# Minibinder mutants against a YCII-related domain-containing protein

The target was a YCII-related domain-containing protein from Alphaproteobacteria.

Target sequence: MAKFVLTFEDARQPNSPEAGQQQMSDYRDWLAGLGDMLVMRQLVSPQTRVVTDQGVRDAGPGGIMGFLKIEAENMEAAIAFAQQWPFLAMGTMRVAEAMDVPT

Starting binder: SLSPAELRALGEAQVEDALVIFGANAQKRLARRGLDLSLDEVKRKMREFLEPMMEAALGKGKPFNFESAFGSSREFVRAFVAKVLRDA

A model of the two together, with the target as the first chain:
């Protein structure tokens, strides 16, 4: 088993309170499906700031909305879970293998 | 800053997240240890486990986050399962 970091980028807000409730339900169901593989989760404010050697700017739509840390057999398995994320039509997920830091 | 009512609403949402996301996982772990509880029973015990922590945070005017209290989602589930087994 290896560990992976999945970051969520959200491009769109729901159109109604009912749509927002359905999105949270779908998200929770997706998370529940991970079971023991889910190590950690963190949602963040949609307000993402981007810092470069040229300055600071807002990311605009598609800023970071959160991340997970999961265990999966390999990158292909981690991607398979990411492909089931209910919001891929309006957002993007980045999948990266987590590295151990040498002691 | 959040009002006491807003802090309570967020704390209750935290408790609901724990039940919905981790209830079945905890049930499965308990069953592996020979304790067969229904999902509803597991969720009731999980609420009882978290509510004192939520109330303590709210009493200090602080937001409640169940995962931060245990360091991670995984450590929360392990702590809850251990508590249920000790009490059984």

All structures and outcomes here came from computational prediction, and no affinity was measured.

## A13D + R29N + S72L + S73V

This mutant was expected to hurt binding relative to the starting design, the first incumbent. It could not be placed reliably on the target. Binder R29, in helix 1, had formed a salt bridge with target D36, and S73, in helix 4, had hydrogen-bonded backbone to backbone with target V39. A13 and S72 had only grazed the target. Lost charge pairing or crowding near V39 could have been responsible.

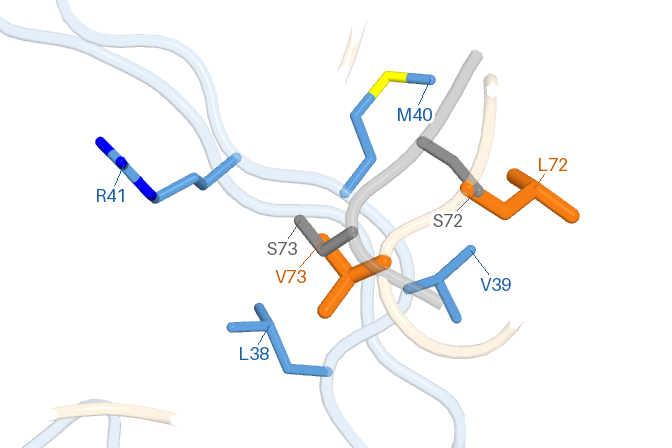
S73V and S72L beside target L38, V39, M40 and R41, with old side chains gray, new ones orange and target residues blue. Dashes in these pictures mark polar contacts in a single prediction; the text follows the consensus of the predictions, so the two can differ.

## G71N

G71N was expected to make little difference, and the incumbent stayed. The glycine, in binder helix 3, had no lasting contact with the target, and the asparagine only brushed target M40.

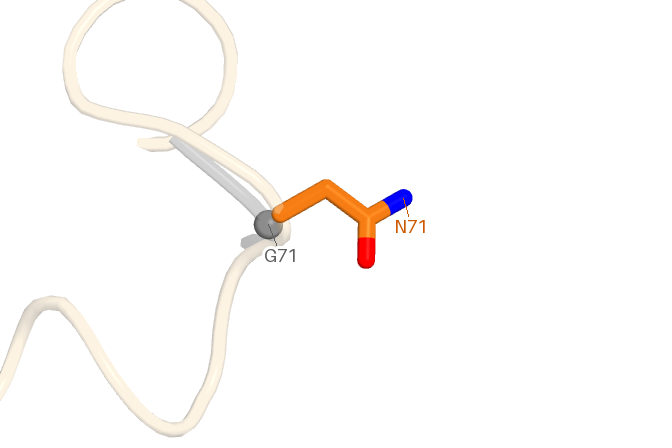
G71N, with no target residue near enough to be drawn.

## G11L + F64W + F70V + G71N

Together these mutations were expected to help, and the mutant became the incumbent. Binder N71 now lay against target R41, hydrogen-bonded with it backbone to backbone, and also hydrogen-bonded to target Q42. V70 grazed R41, while L11 and W64 stayed off the interface. Binder R74 gained a salt bridge to target D36, though the bridges from binder D17 to R41 and binder R32 to D36 disappeared.

Since G71N alone had changed little, the other mutations may have positioned helix 3 so that the asparagine could reach the target strand.

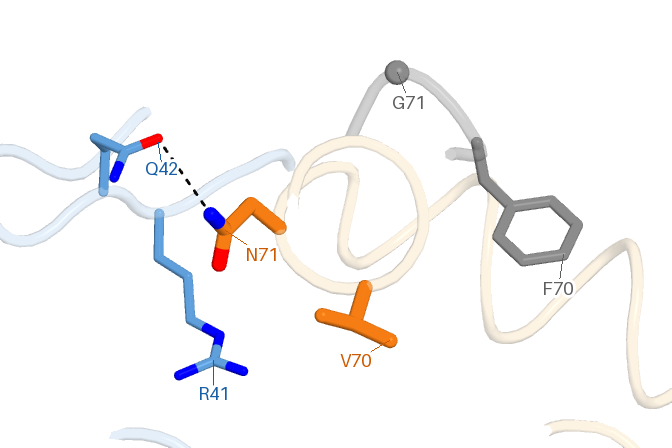
G71N and F70V near target R41 and Q42, with the old binder laid onto the new pose.

## N25S + S72W + S73V

The prediction was that this set would hurt badly, and no dependable complex emerged. Binder N25, in helix 1, had rested against the target loop at G35 and D36. S73 had sat against target L38 while pairing with the V39 backbone. A branched valine next to a bulky tryptophan may have obstructed that close approach, although shortening N25 could also have contributed.

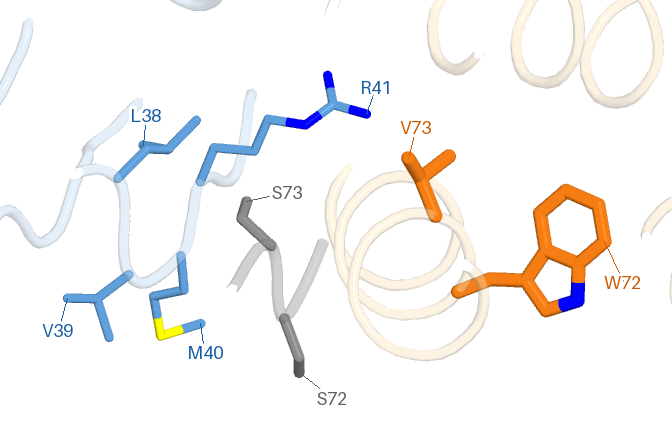
S73V and S72W near target L38 through R41, with the mutant laid onto the earlier design's pose.

## A31R + V70P + S73N

These three were also expected to hurt severely. The binding mode became uncertain. Binder A31 had been away from the interface, but V70 and S73 both bordered the target strand. Proline lacks an amide hydrogen and could have distorted helix 3, while asparagine may have been too large for the space S73 occupied.

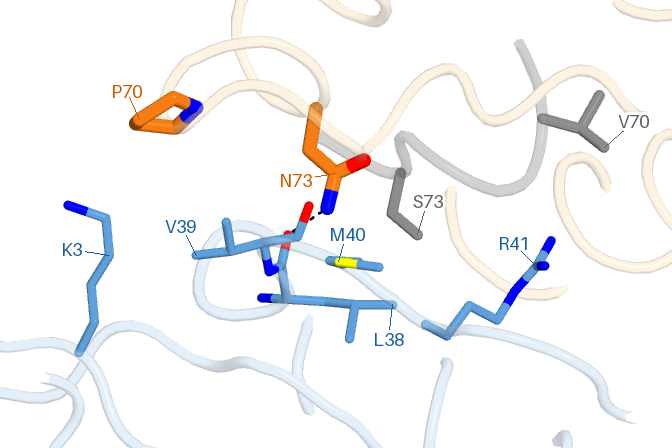
S73N and V70P with target K3 and L38 through R41.

## R74F

On its own, R74F was expected to hurt greatly. It left the binder without a credible docked position. R74, in helix 4, had formed salt bridges with target D36 and E71 and a hydrogen bond to the D36 backbone. It had also lain against target V39 and made backbone hydrogen bonds with L38 and V39.

Phenylalanine offers neither charge nor side-chain hydrogen bonds. The arginine's polar contacts apparently outweighed any repulsion from nearby target K3.

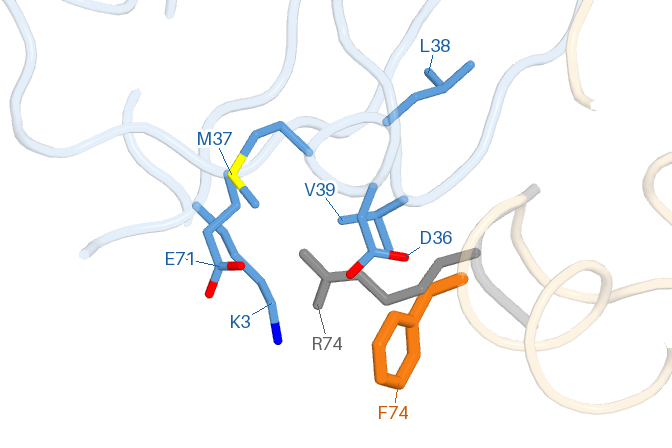
R74F near target K3, D36, V39 and E71, with the mutant laid onto the earlier design's pose.

## L7A + K28N + S73T + A82E

A large loss was predicted for this combination, which was expected to hurt enough to leave the pose unresolved. Of the binder residues replaced, only S73 had consistently touched the target. Threonine keeps the hydroxyl but adds a methyl branch, so even slight extra bulk may have been unwelcome beside target L38 and V39. Indirect effects of the other mutations remained possible.

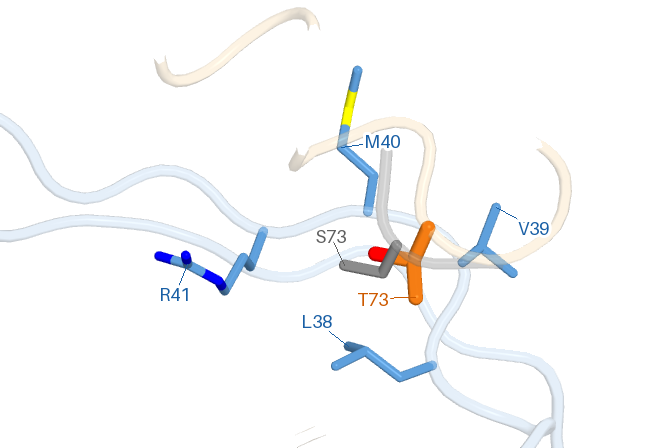
S73T beside target L38, V39, M40 and R41.

## V20N + N25K + R29K + S73E

This mutant was expected to hurt substantially, and its placement was unreliable. Every mutation altered an interface residue. Binder V20 had leaned on target R28, N25 on G35 and D36, and S73 on L38, while R29 had paired with D36. Lysine preserved the charge at 29, but asparagine made position 20 polar and glutamate put a long, charged side chain at 73. No single cause could be picked out.

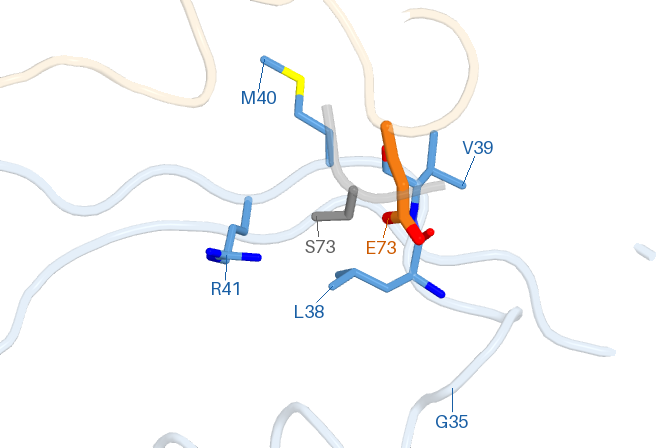
S73E with target G35 and L38 through R41.

## S72N

S72N was expected to help and was carried forward. The residue sat in the binder loop between helices 3 and 4, and both serine and asparagine only skimmed target V39 and M40. Salt bridges from binder R74 and R78 to target D36 actually dropped out, so the contacts did not explain the gain. Asparagine readily adopts turn conformations and may have suited the loop better.

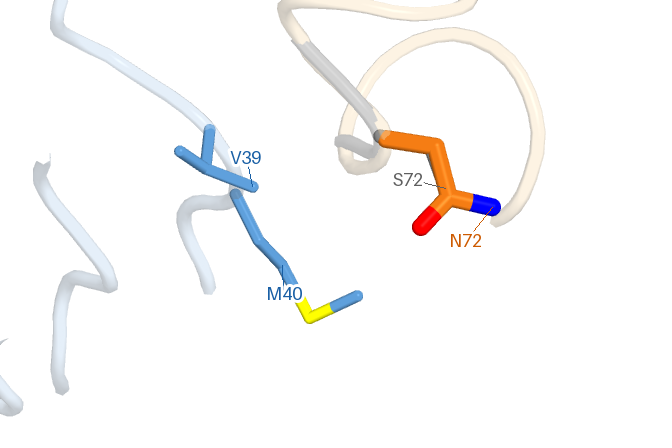
S72N next to target V39 and M40.

## N25G + V70M + N72D + R74Q

Against the new incumbent, these mutations were expected to hurt heavily. Binder Q74 retained the backbone pairing with target V39, but replaced the salt bridge to target E71 with a hydrogen bond and lost the bonds to the D36 and L38 backbones. Binder G25 lost the asparagine's hydrogen bond to D36, and R29 lost its salt bridge there. M70 and D72 remained marginal contacts. The weakened hold around target D36 and E71 was a plausible cause.

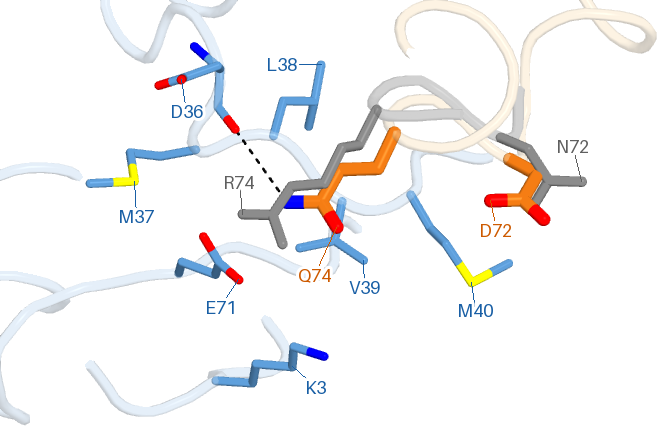
R74Q and N72D with target residues including K3, D36, V39, M40 and E71.

## F22I + N25D + N72D + S73F

This group was expected to hurt by a wide margin, and no trustworthy pose was found. Binder F22, in helix 1, had rested on target R41. N25D put a negative charge where asparagine had hydrogen-bonded to acidic target D36, and S73F put an aromatic ring at the close backbone contact with V39. Either repulsion or crowding could have disrupted the interface.

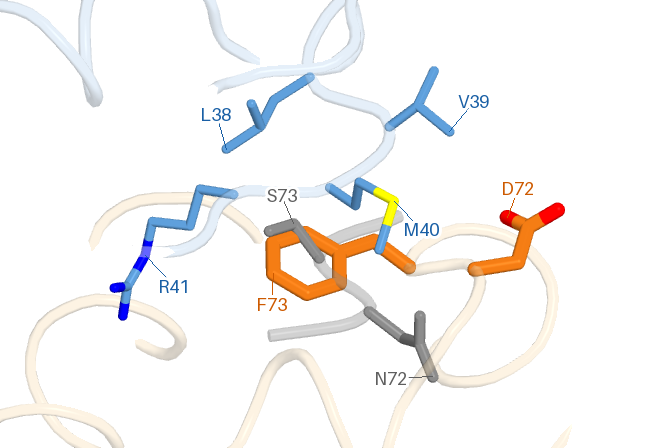
S73F and N72D beside target L38, V39, M40 and R41.

## L7K + L10R + F22L + A82E

These four were expected to help, and all entered the incumbent. Binder L22 touched target L38 and R41 only lightly, yet R41 gained other partners: a salt bridge from binder D17, contact with I21 and a hydrogen bond from the V70 backbone. D17 lost its close packing against target R28.

The smaller residue at 22 may have let R41 settle differently. However, the charges added at 7, 10 and 82, all off the interface, could also have mattered.

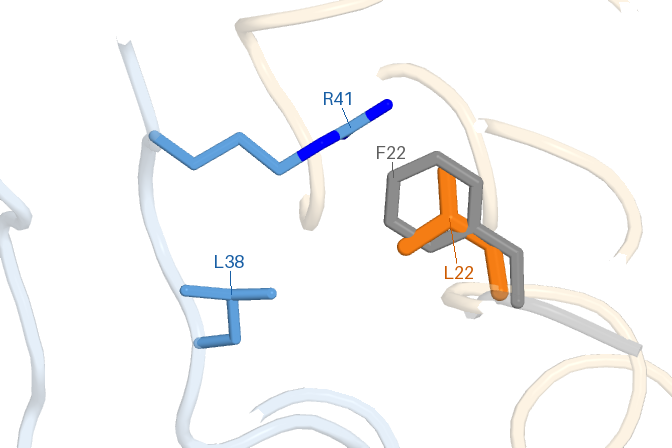
F22L near target L38 and R41.

## L22V

Little change was expected from L22V, which was not kept. Binder V22 still grazed target R41 but no longer reached L38, and the hydrogen bond from the binder V70 backbone to R41 disappeared. Neither contact seemed essential.

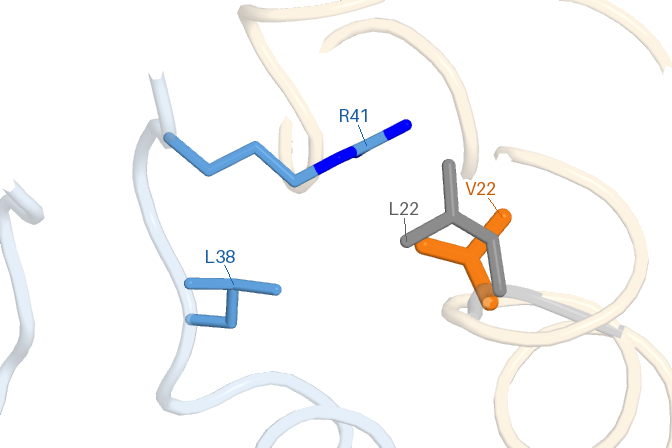
L22V near target L38 and R41.

## L22Q + N25L + N71Q

This trio was expected to hurt. Binder Q71 reproduced the asparagine's contacts with target R41 and Q42, L25 still lay against G35 and D36, and Q22 grazed R41. The visible losses were mostly elsewhere. Binder D17 lost its salt bridge to R41, and R74 lost its backbone bond to L38 and its bridge to D36, which had reappeared in the incumbent. A hydrophobic leucine beside D36 may have unsettled that polar patch.

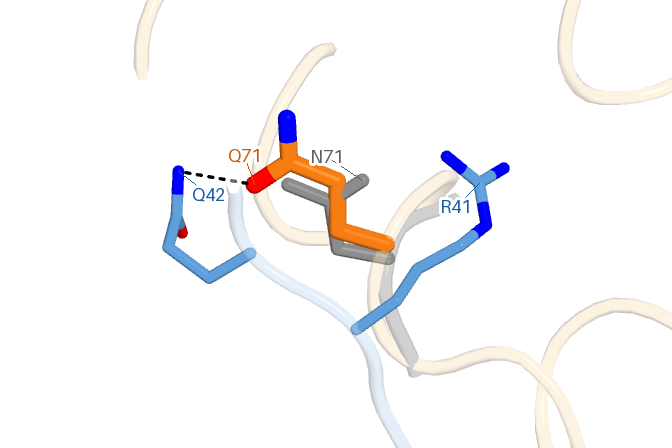
N71Q beside target R41 and Q42.

## D17E

D17E was expected neither to help nor to hurt, so the aspartate stayed. In binder helix 1, D17 had bridged target R28 and R41. The longer glutamate kept the bridge to R28 and lay along that side chain, but gave up R41, apparently an even trade.

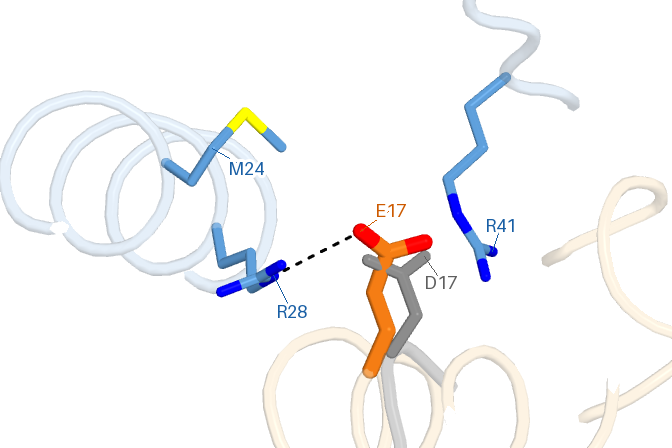
D17E with target M24, R28 and R41.

## F49Y + P52E + S68N + D87E

These mutations were expected to hurt sharply. None of the positions, spread across binder helices 2, 3 and 4, held a contact with the target before or after. Only the hydrogen bond from the binder V70 backbone to target R41 was lost, and L22V had shed that without penalty. The contacts therefore left the result unexplained, though a change in the binder's own packing was possible.

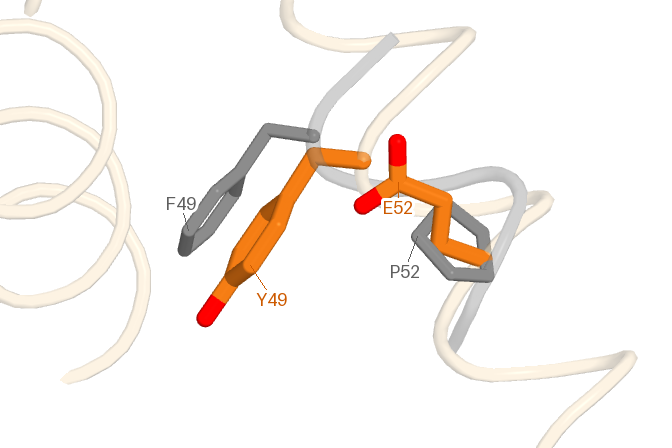
F49Y and P52E, with no target residue near enough to be drawn.

## R29Q + N65E + A79R

The predictions indicated that this mutant would help, and it replaced the incumbent. Binder Q29 only brushed target D36, where the arginine had formed a salt bridge. Binder R78 also lost a bridge to D36, while N25 regained its hydrogen bond there. E65 and R79 stayed clear of the target. D36 may have needed a well-placed donor more than additional arginines, but no mutation was tested separately.

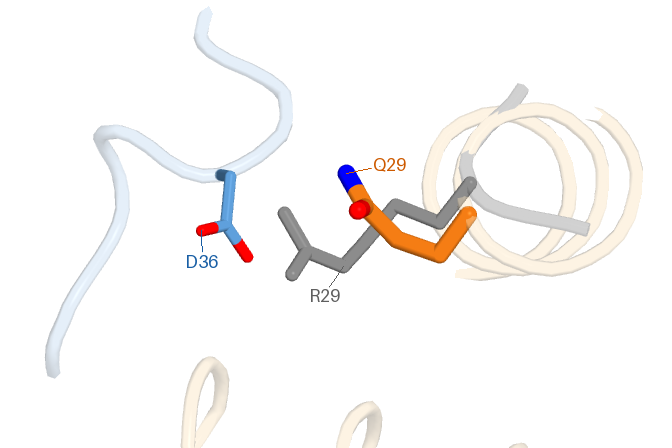
R29Q next to target D36.

## D17E again

In this background, D17E was once more expected to leave binding about the same, and it was not adopted. Both binder residues formed a salt bridge with target R28. The glutamate's extra contact along the arginine brought no evident benefit.

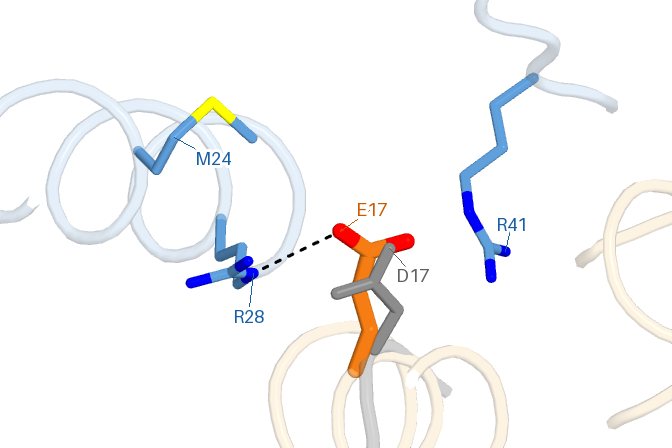
D17E in the later background, with target M24, R28 and R41.

## D17N + I21A + Q29H + N72F

This combination was expected to hurt markedly, and the binder had no well-defined position on the target. D17N removed the charge that paired with target R28. I21A cut back a side chain that had nestled among target R28, L31 and R41. Those losses seemed the likeliest causes, although binder Q29 and N72, both light contacts, changed too.

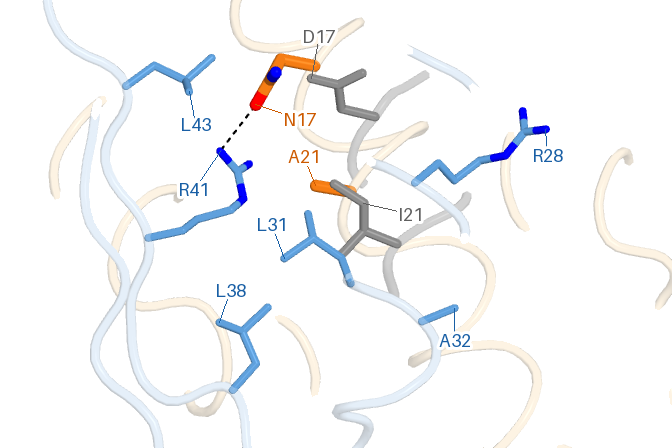
I21A and D17N with target residues including R28, L31, L38 and R41.

## The final design

The best design was the incumbent established by R29Q + N65E + A79R. It also carried L7K, L10R, G11L, F22L, F64W, F70V, G71N, S72N and A82E. Its interface was modelled with confidence, and it was expected to bind far better than the starting design.

Final binder: SLSPAEKRARLEAQVEDALVILGANAQKQLARRGLDLSLDEVKRKMREFLEPMMEAALGKGKPWEFESAVNNSREFVRRFVEKVLRDA

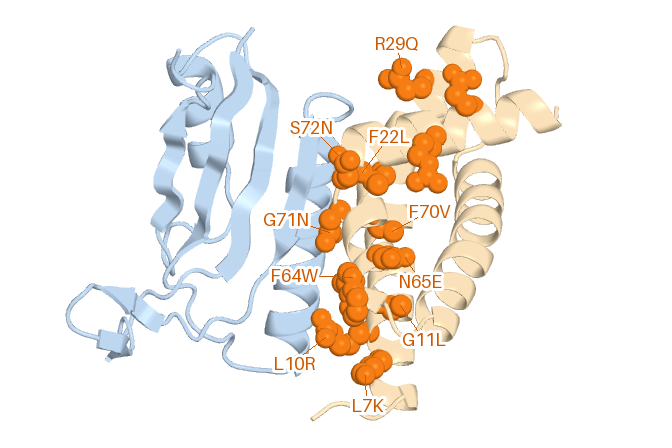
The whole final complex, with the target pale blue, the binder pale orange and side chains that differ from the start shown as orange spheres.

## What the target wants from a binder

The predictions favored a binder that ran closely along the target strand from V39 to Q42. Binder N71, S73 and R74 supplied backbone-to-backbone hydrogen bonds, and the V70 backbone bonded to target R41. Arginine at 74 had the clearest support, pairing with target D36 and E71, and both mutants that replaced it fared far worse.

Serine was favored at binder 73, where it lay against target L38 and finally hydrogen-bonded to R41 as well. Every larger replacement came with a loss of the pose, though always alongside other mutations. Asparagine improved the prediction at 72 by itself, but appeared useful at 71 only with accompanying changes.

On binder helix 1, the predictions favored either acidic residue at 17 for target R28, hydrophobic V20 and I21 against the target helix, and asparagine at 25 beside G35 and D36. Leucine and valine served about equally at 22, and the salt bridge from 29 was dispensable.

They argued against added bulk at binder 73, removing the charge at 74, and stripping the acidic and hydrophobic contacts from target R28. They also cautioned against treating positions outside the interface as free to change, since one mutant confined to them was expected to hurt sharply.